Designing a minibinder against a haloacid dehalogenase

The target is a haloacid dehalogenase from Eubacteriales.

Target sequence: MIQAIFCDFYGTLVPKYGPASYEVIRRVCESGSEKNPKAVVAAWWKRYGEKQQAAWGDTFRTQYELALESYQELLEEYHSSEDPKALCDKMAEHWAAPGLCEGAAEFLDRCGLPVWLVTNSDTGYVEQAARQCGISPAGIVTSEMARCPKPHPGIYQLALQLAGLAPDQVVHIGDSLQGDALGPAKLGIRTIWLNTEGRPVPEGVTAAASLSDALEILRSWQQAENQ

Starting binder sequence: MSEEQREAIESAIQEFKELEEELMNADGEEAEEIFSQAQELMAEIFDLVDEALEDSEDDEEAGIYFMNKLDSLWDEFEDLKAFFEALVLE

Backbone model:
Amino acid sequence: MIQAIFCDFYGTLVPKYGPASYEVIRRVCESGSEKNPKAVVAAWWKRYGEKQQAAWGDTFRTQYELALESYQELLEEYHSSEDPKALCDKMAEHWAAPGLCEGAAEFLDRCGLPVWLVTNSDTGYVEQAARQCGISPAGIVTSEMARCPKPHPGIYQLALQLAGLAPDQVVHIGDSLQGDALGPAKLGIRTIWLNTEGRPVPEGVTAAASLSDALEILRSWQQAENQ
Amino acid sequence: MSEEQREAIESAIQEFKELEEELMNADGEEAEEIFSQAQELMAEIFDLVDEALEDSEDDEEAGIYFMNKLDSLWDEFEDLKAFFEALVLE
């Protein structure tokens, strides 16, 4: 029987970016040689993404460390006068106080199961964000705790261990196809991919257009188990 | 940003989703051309968003909206690239 939800956090229950994120991009453009915001965003995403994919095992780096290194490189390339630590600290204001997405509070209130947050972030930001948002997850499992990011199996295995549950007792919900649908499925965890953008759905993936739709799918699976 | 700019961005995103669906149903020969078109369209979308941001000099809400939209589009493109690479491997 389903005993718990593993739920993604940033991009699912809270937004990935907010006012602090926007300010960081503006400051990079205003202080250096690259005046095109698109170029700054693309360059940052590439640097951060490559570092995150490599951040496991002996080469693990925290969310903050990856971001700091990415800004250090970016600001050197653009000859910017900004302080990379100040930019990271500004971005971290969002990580620690993101606010809830529409429908997130209702989902958490109505799902009727313990919810464990499973997220590619540093634990301190997630703990602060949960308190700031007024939510009380059953547990928090981060890439920092697991020393590997989704979709690496280690983070899901740690979450199962801490929850004391088998893969068939859990449903994983989140907005990342790789990290929240395909990754957990390899361990035998049922998944609901939160596809709010209307993306094509790969064969074999269960998708929901909203957290409300995800709740309906969850209810249907629980009902099927009781028959 | 103007309503025309928003509509152009939304239209280009919809076209990208159509190319995604086409790629998911394509064979190897068609897949390369469709993926190339998707790459060009992604670049066009980023250019449209960039112009909108330059024209929206102090609109914080628009900036936040587009940052989240660009991140979402980038994730979608990376997933499509992974699908394409798997399709051409054999």

All structures and binding effects described here come from computation, and none has been measured.

What happens when the binder's third helix receives I to F at position 64 and D to S at position 79? The pair is predicted to weaken binding, and the starting design remains the incumbent. Originally I64 rests on the target's G18 and P19, while D79 lies against its L177 and forms a salt bridge with its R199. The altered binder docks differently, with F64 on the target's W56 and H152, and S79 hydrogen bonded to its Y17 and W45. Either the added bulk or the lost charge could have upset the original arrangement.

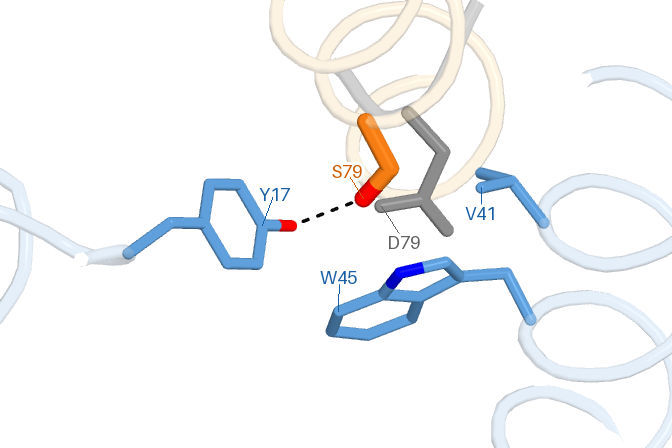
D to S at position 79 near the target's Y17, V41 and W45, with the old binder laid onto the new pose, the old side chain gray, the new one orange and target residues blue. The close-ups each come from a single predicted structure, whose polar contacts are dashed; the discussion ignores those that don't recur across predictions.

Can the same helix take E to D at position 76? This substitution is predicted to be damaging and is dropped. The binder's E76 lies against the target's R199, whereas the aspartate variant has no reliable docked position. Since the charge is unchanged, the shorter reach may be responsible.

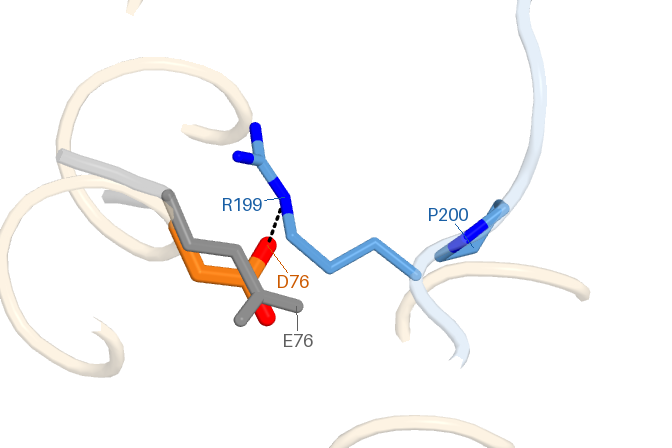
E to D at position 76, with the target's R199 and P200.

How does E to Q at position 20, in the first helix, affect the complex? It is predicted to destabilize it severely, so the incumbent stands. The binder's E20 touches the target's P200, and with glutamine the model cannot place the binder with confidence. The two side chains are similar in size, which suggests that the negative charge matters, although the proline contact does not explain why.

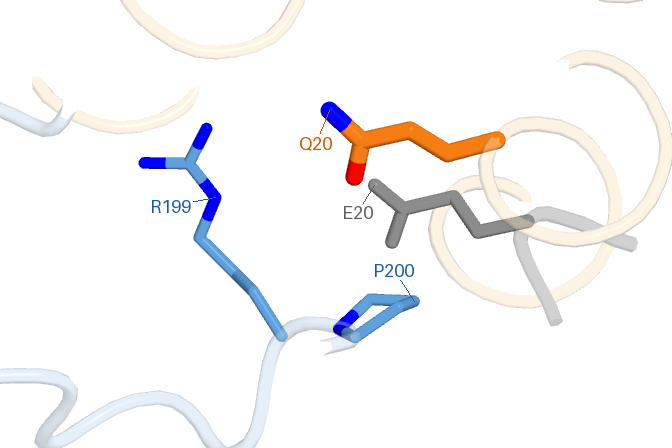
E to Q at position 20, with the target's R199 and P200.

What follows from M to L at position 67, in the third helix? Binding is predicted to strengthen greatly, and this design becomes the incumbent. Methionine sits among the target's Y17, S21, Y22 and I25. Leucine keeps Y17, S21 and I25 but trades Y22 for V41. Meanwhile the binder's I64 picks up the target's Y22, and its W74 reaches the target's K46. A branched, less flexible side chain probably fits this largely hydrophobic patch better and helps seat the helix.

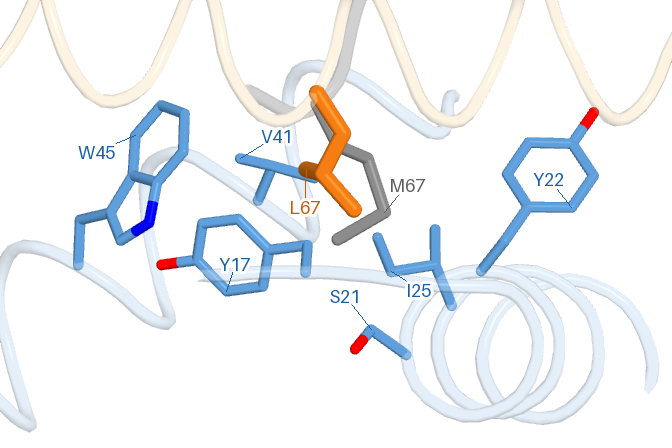
M to L at position 67, among the target's Y17, S21, Y22, I25, V41 and W45.

What about I to K at position 64 together with E to G at position 76, both in the third helix? The combination is predicted to be highly damaging and is discarded. In the incumbent, I64 covers the target's G18, P19 and Y22, and E76 pairs with its R199. The variant yields no trustworthy binding arrangement. Lysine brings charge to a nonpolar contact, while glycine removes a salt bridge and tends to loosen helices, so either could be at fault.

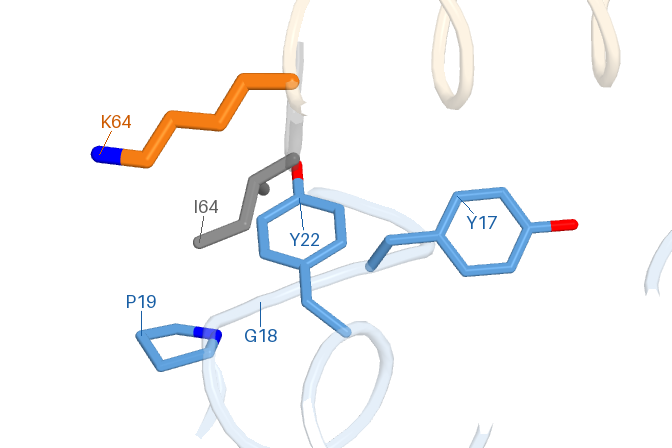
I to K at position 64, with the target's Y17, G18, P19 and Y22.

Does D to E at position 75, in the third helix, make a difference? It is predicted to be tolerated without real gain, and the incumbent is kept. Both acids form a salt bridge with the target's K16. Glutamate adds a hydrogen bond to the target's S176 but also approaches its negatively charged D175, and the binder's W74 loses touch with the target's K46. These effects may cancel.

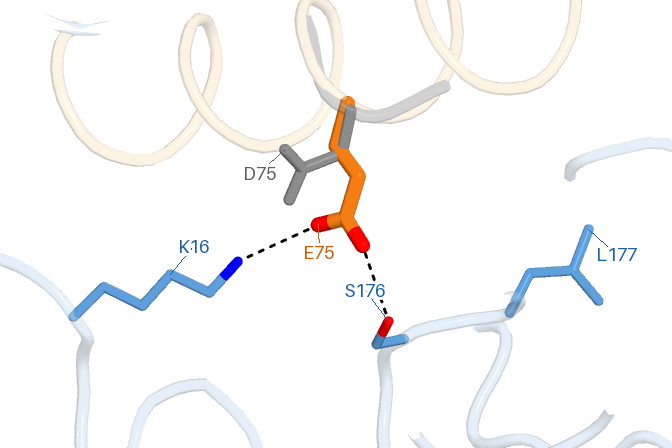
D to E at position 75, with the target's K16, S176 and L177.

What does L to M at position 53 do in the second helix? The substitution is predicted to be advantageous and is carried forward. Leucine has no consistent contact with the target, but methionine reaches its Y22. The binder's E57 also gains a backbone hydrogen bond to that tyrosine, and its K17 meets the target's P200. In exchange, the binder's E60 leaves Y22, and its N68 and D71 lose hydrogen bonds to the target's K16 backbone and W45, respectively. The longer nonpolar side chain plausibly helps by spanning a gap.

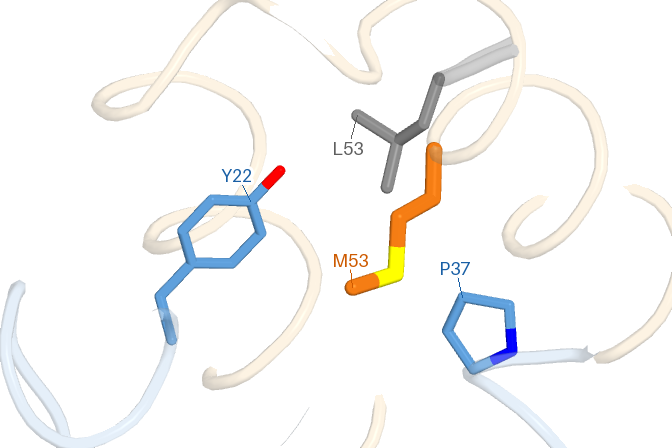
L to M at position 53, with the target's Y22 and P37.

How does the third helix respond to W to F at position 74 with A to L at position 82? Together they are predicted to stabilize the complex, and both enter the incumbent. Tryptophan lies on the target's A42, W45 and K46, while the smaller phenylalanine lies on V41, A42 and W45, a more uniformly hydrophobic set. Leucine at 82 reaches the target's Q178, where alanine makes no lasting contact. Neighboring contacts shift too, and the binder's D47 loses its salt bridge with the target's K38. A better aromatic fit and a longer contact surface are both plausible, and this trial cannot separate them.

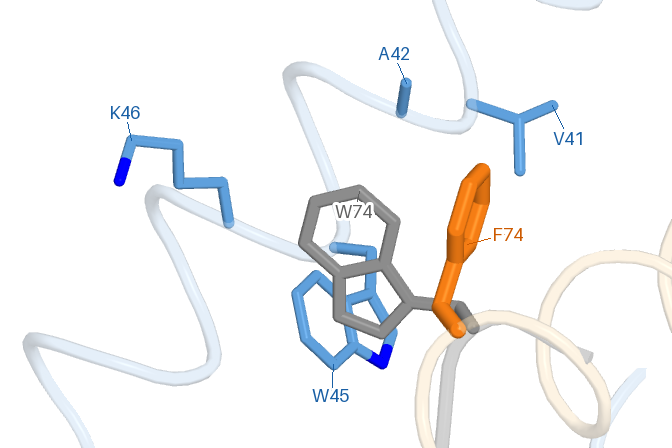
W to F at position 74, with the target's V41, A42, W45 and K46.

What is the effect of F to Q at position 46, in the second helix? Predicted binding is essentially unchanged, so the substitution is not kept. Phenylalanine only grazes the target's K38, and glutamine rests against it more fully. This contact appears to contribute little with either side chain.

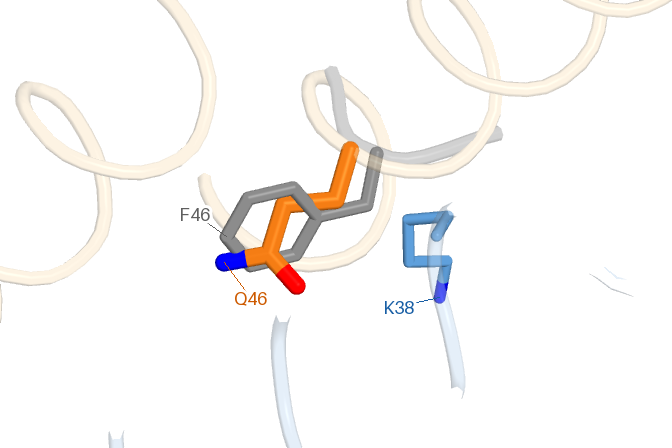
F to Q at position 46, with the target's K38.

What if E to T at position 20, in the first helix, accompanies D to F at position 59, in a loop? The pair is predicted to weaken binding sharply, and the incumbent stays. Threonine still touches the target's P200, and phenylalanine settles on its Y22, which aspartate only brushes. However, the binder's L67 exchanges the target's I25 for V41, and its N68 loses both its packing and its backbone hydrogen bond with the target's Y17. The third helix seems to be disturbed. Losing the acid at 20 fits the earlier glutamine result, but F59 may share the responsibility.

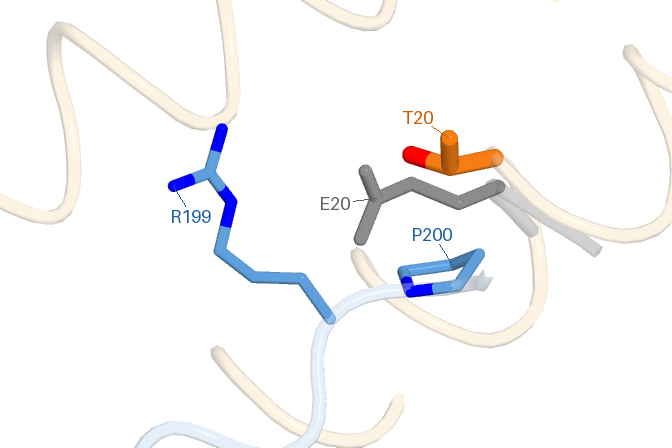
E to T at position 20, with the target's R199 and P200.

Does L to Q at position 41, in the second helix, alter binding? The prediction is neutral, and leucine is retained. Neither side chain makes steady contact with the target, which probably explains why the change in polarity goes unnoticed.

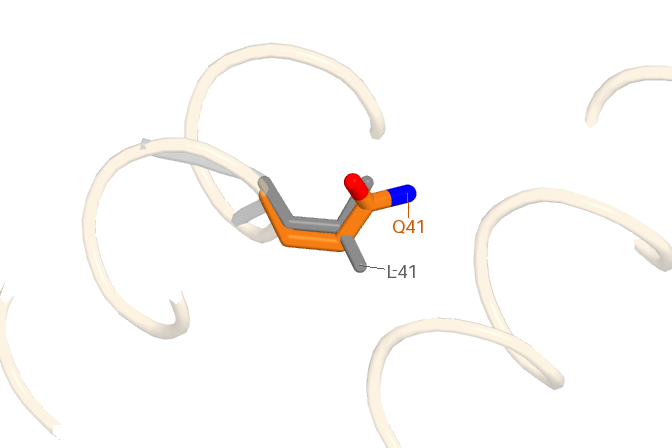
L to Q at position 41, with no target residue close enough to be drawn.

How does E to D at position 78 fare in the third helix? It is predicted to be tolerated, leaving the incumbent in place. Both side chains rest on the target's W45, so the extra length of glutamate appears unnecessary here.

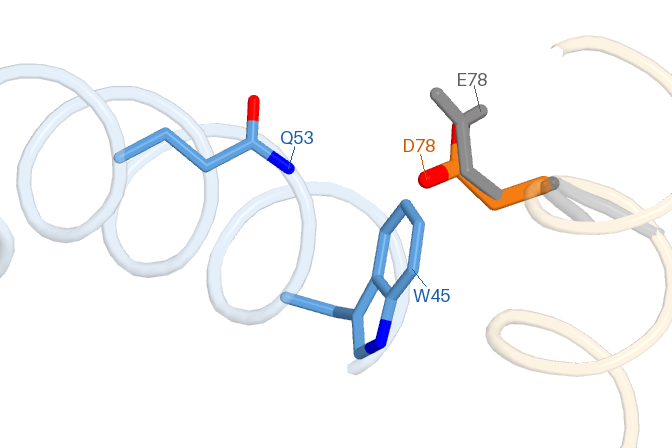
E to D at position 78, with the target's W45 and Q53.

What comes of M to D at position 53, in the second helix? The complex is predicted to be destabilized, and methionine stays. In the current incumbent, M53 lies against the target's P37 and K38. Aspartate forms a salt bridge with K38 but gives up P37. An exposed ion pair competes with water and may be worth less than the nonpolar contact it replaces. Taken with the leucine result, this suggests that the position benefits from both reach and hydrophobicity.

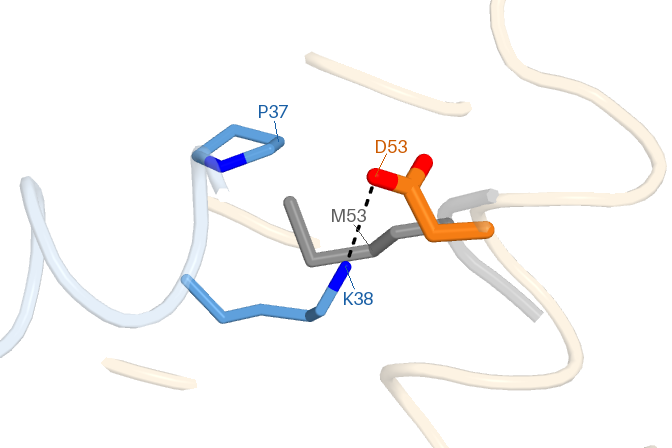
M to D at position 53, with the target's P37 and K38.

What happens with N to L at position 68 and F to A at position 74, both in the third helix? A large loss of binding is predicted, and neither is adopted. In the incumbent, N68 hydrogen bonds to the backbone of the target's Y17, and F74 covers its V41, A42 and W45. The variant has no dependable docked structure. Leucine's side chain cannot make that hydrogen bond and alanine cannot cover that surface, but their separate costs are unknown.

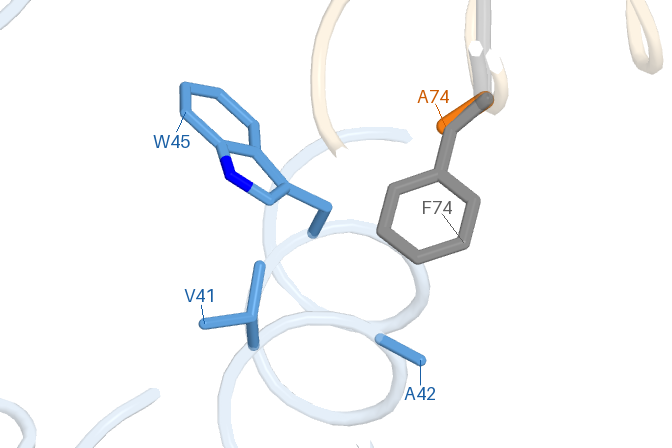
F to A at position 74, with the target's V41, A42 and W45.

How much does D to Q at position 75 matter in the third helix? It is predicted to leave binding about the same and is not carried forward. Aspartate has a salt bridge with the target's K16 and a hydrogen bond to its W45. Glutamine simply rests on W45, while the binder's D71 takes over hydrogen bonding to that residue. Since glutamate is also tolerated, position 75 appears to need neither an exact length nor a charge.

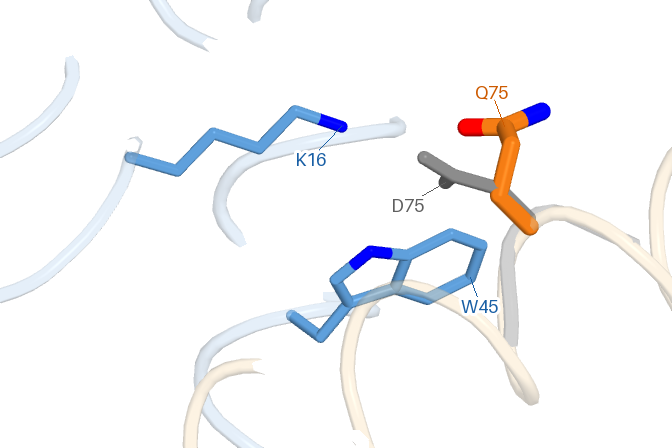
D to Q at position 75, with the target's K16 and W45.

What results from E to H at position 57, in a loop, with D to H at position 71, in the third helix? The pair is predicted to be tolerated, and the incumbent is unchanged. Glutamate at 57 has no steady contact in this design, whereas H57 makes a backbone hydrogen bond to the target's Y22. H71 preserves aspartate's hydrogen bond to the target's Y17 and lies against its K16 and W45. The salt bridges from binder positions 71 and 75 to K16 both disappear, so they may be dispensable or offset by the new contacts.

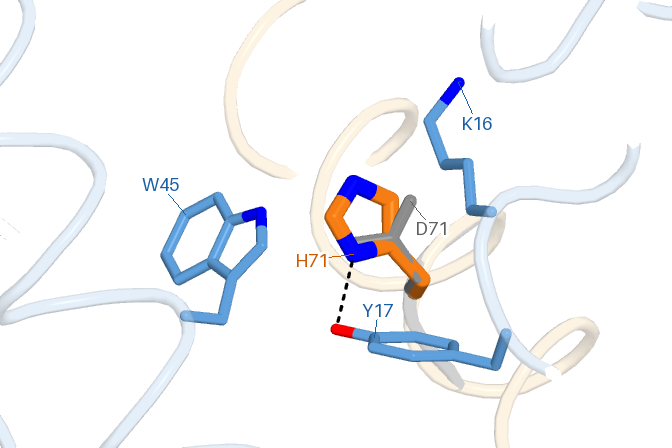
D to H at position 71, with the target's K16, Y17 and W45.

The best design overall carries L to M at position 53, M to L at position 67, W to F at position 74 and A to L at position 82. It is predicted to bind much more strongly than the starting design, with a confidently modelled interface.

Final binder sequence: MSEEQREAIESAIQEFKELEEELMNADGEEAEEIFSQAQELMAEIFDLVDEAMEDSEDDEEAGIYFLNKLDSLFDEFEDLKLFFEALVLE

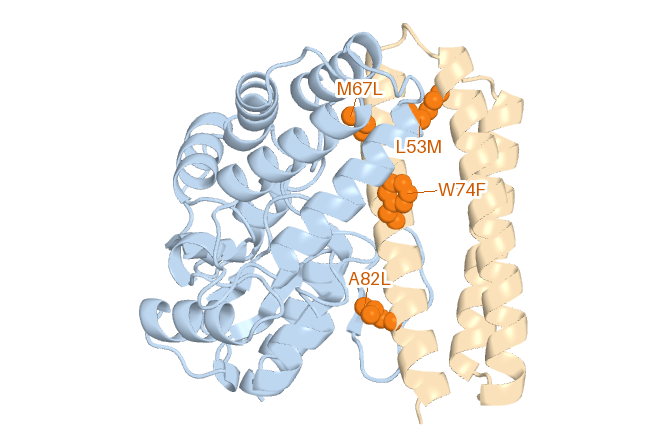
The final complex, with the target pale blue, the binder pale orange and side chains that differ from the start shown as orange spheres.

For this target, the predictions favor a binder whose third helix lays well-fitting hydrophobic side chains across the target's Y17, Y22, I25, V41 and W45. Leucine at binder position 67 has the clearest support, and methionine at 53 adds nonpolar reach toward the target's P37 and K38. Phenylalanine at 74 and leucine at 82 are favored as a pair. The binder's I64, N68 and D79 seem worth preserving, though each was changed only alongside another residue. Glutamate is preferred at 20, beside the target's P200, and at 76, beside its R199.

Binder positions 41, 46, 75 and 78 accept the alternatives tried, as do 57 and 71 together. The predictions argue against removing the charge at 20, shortening the acid at 76, or trading the nonpolar contact at 53 for a salt bridge. With less certainty, they also discourage a bulky or charged residue at 64 and a very small one at 74.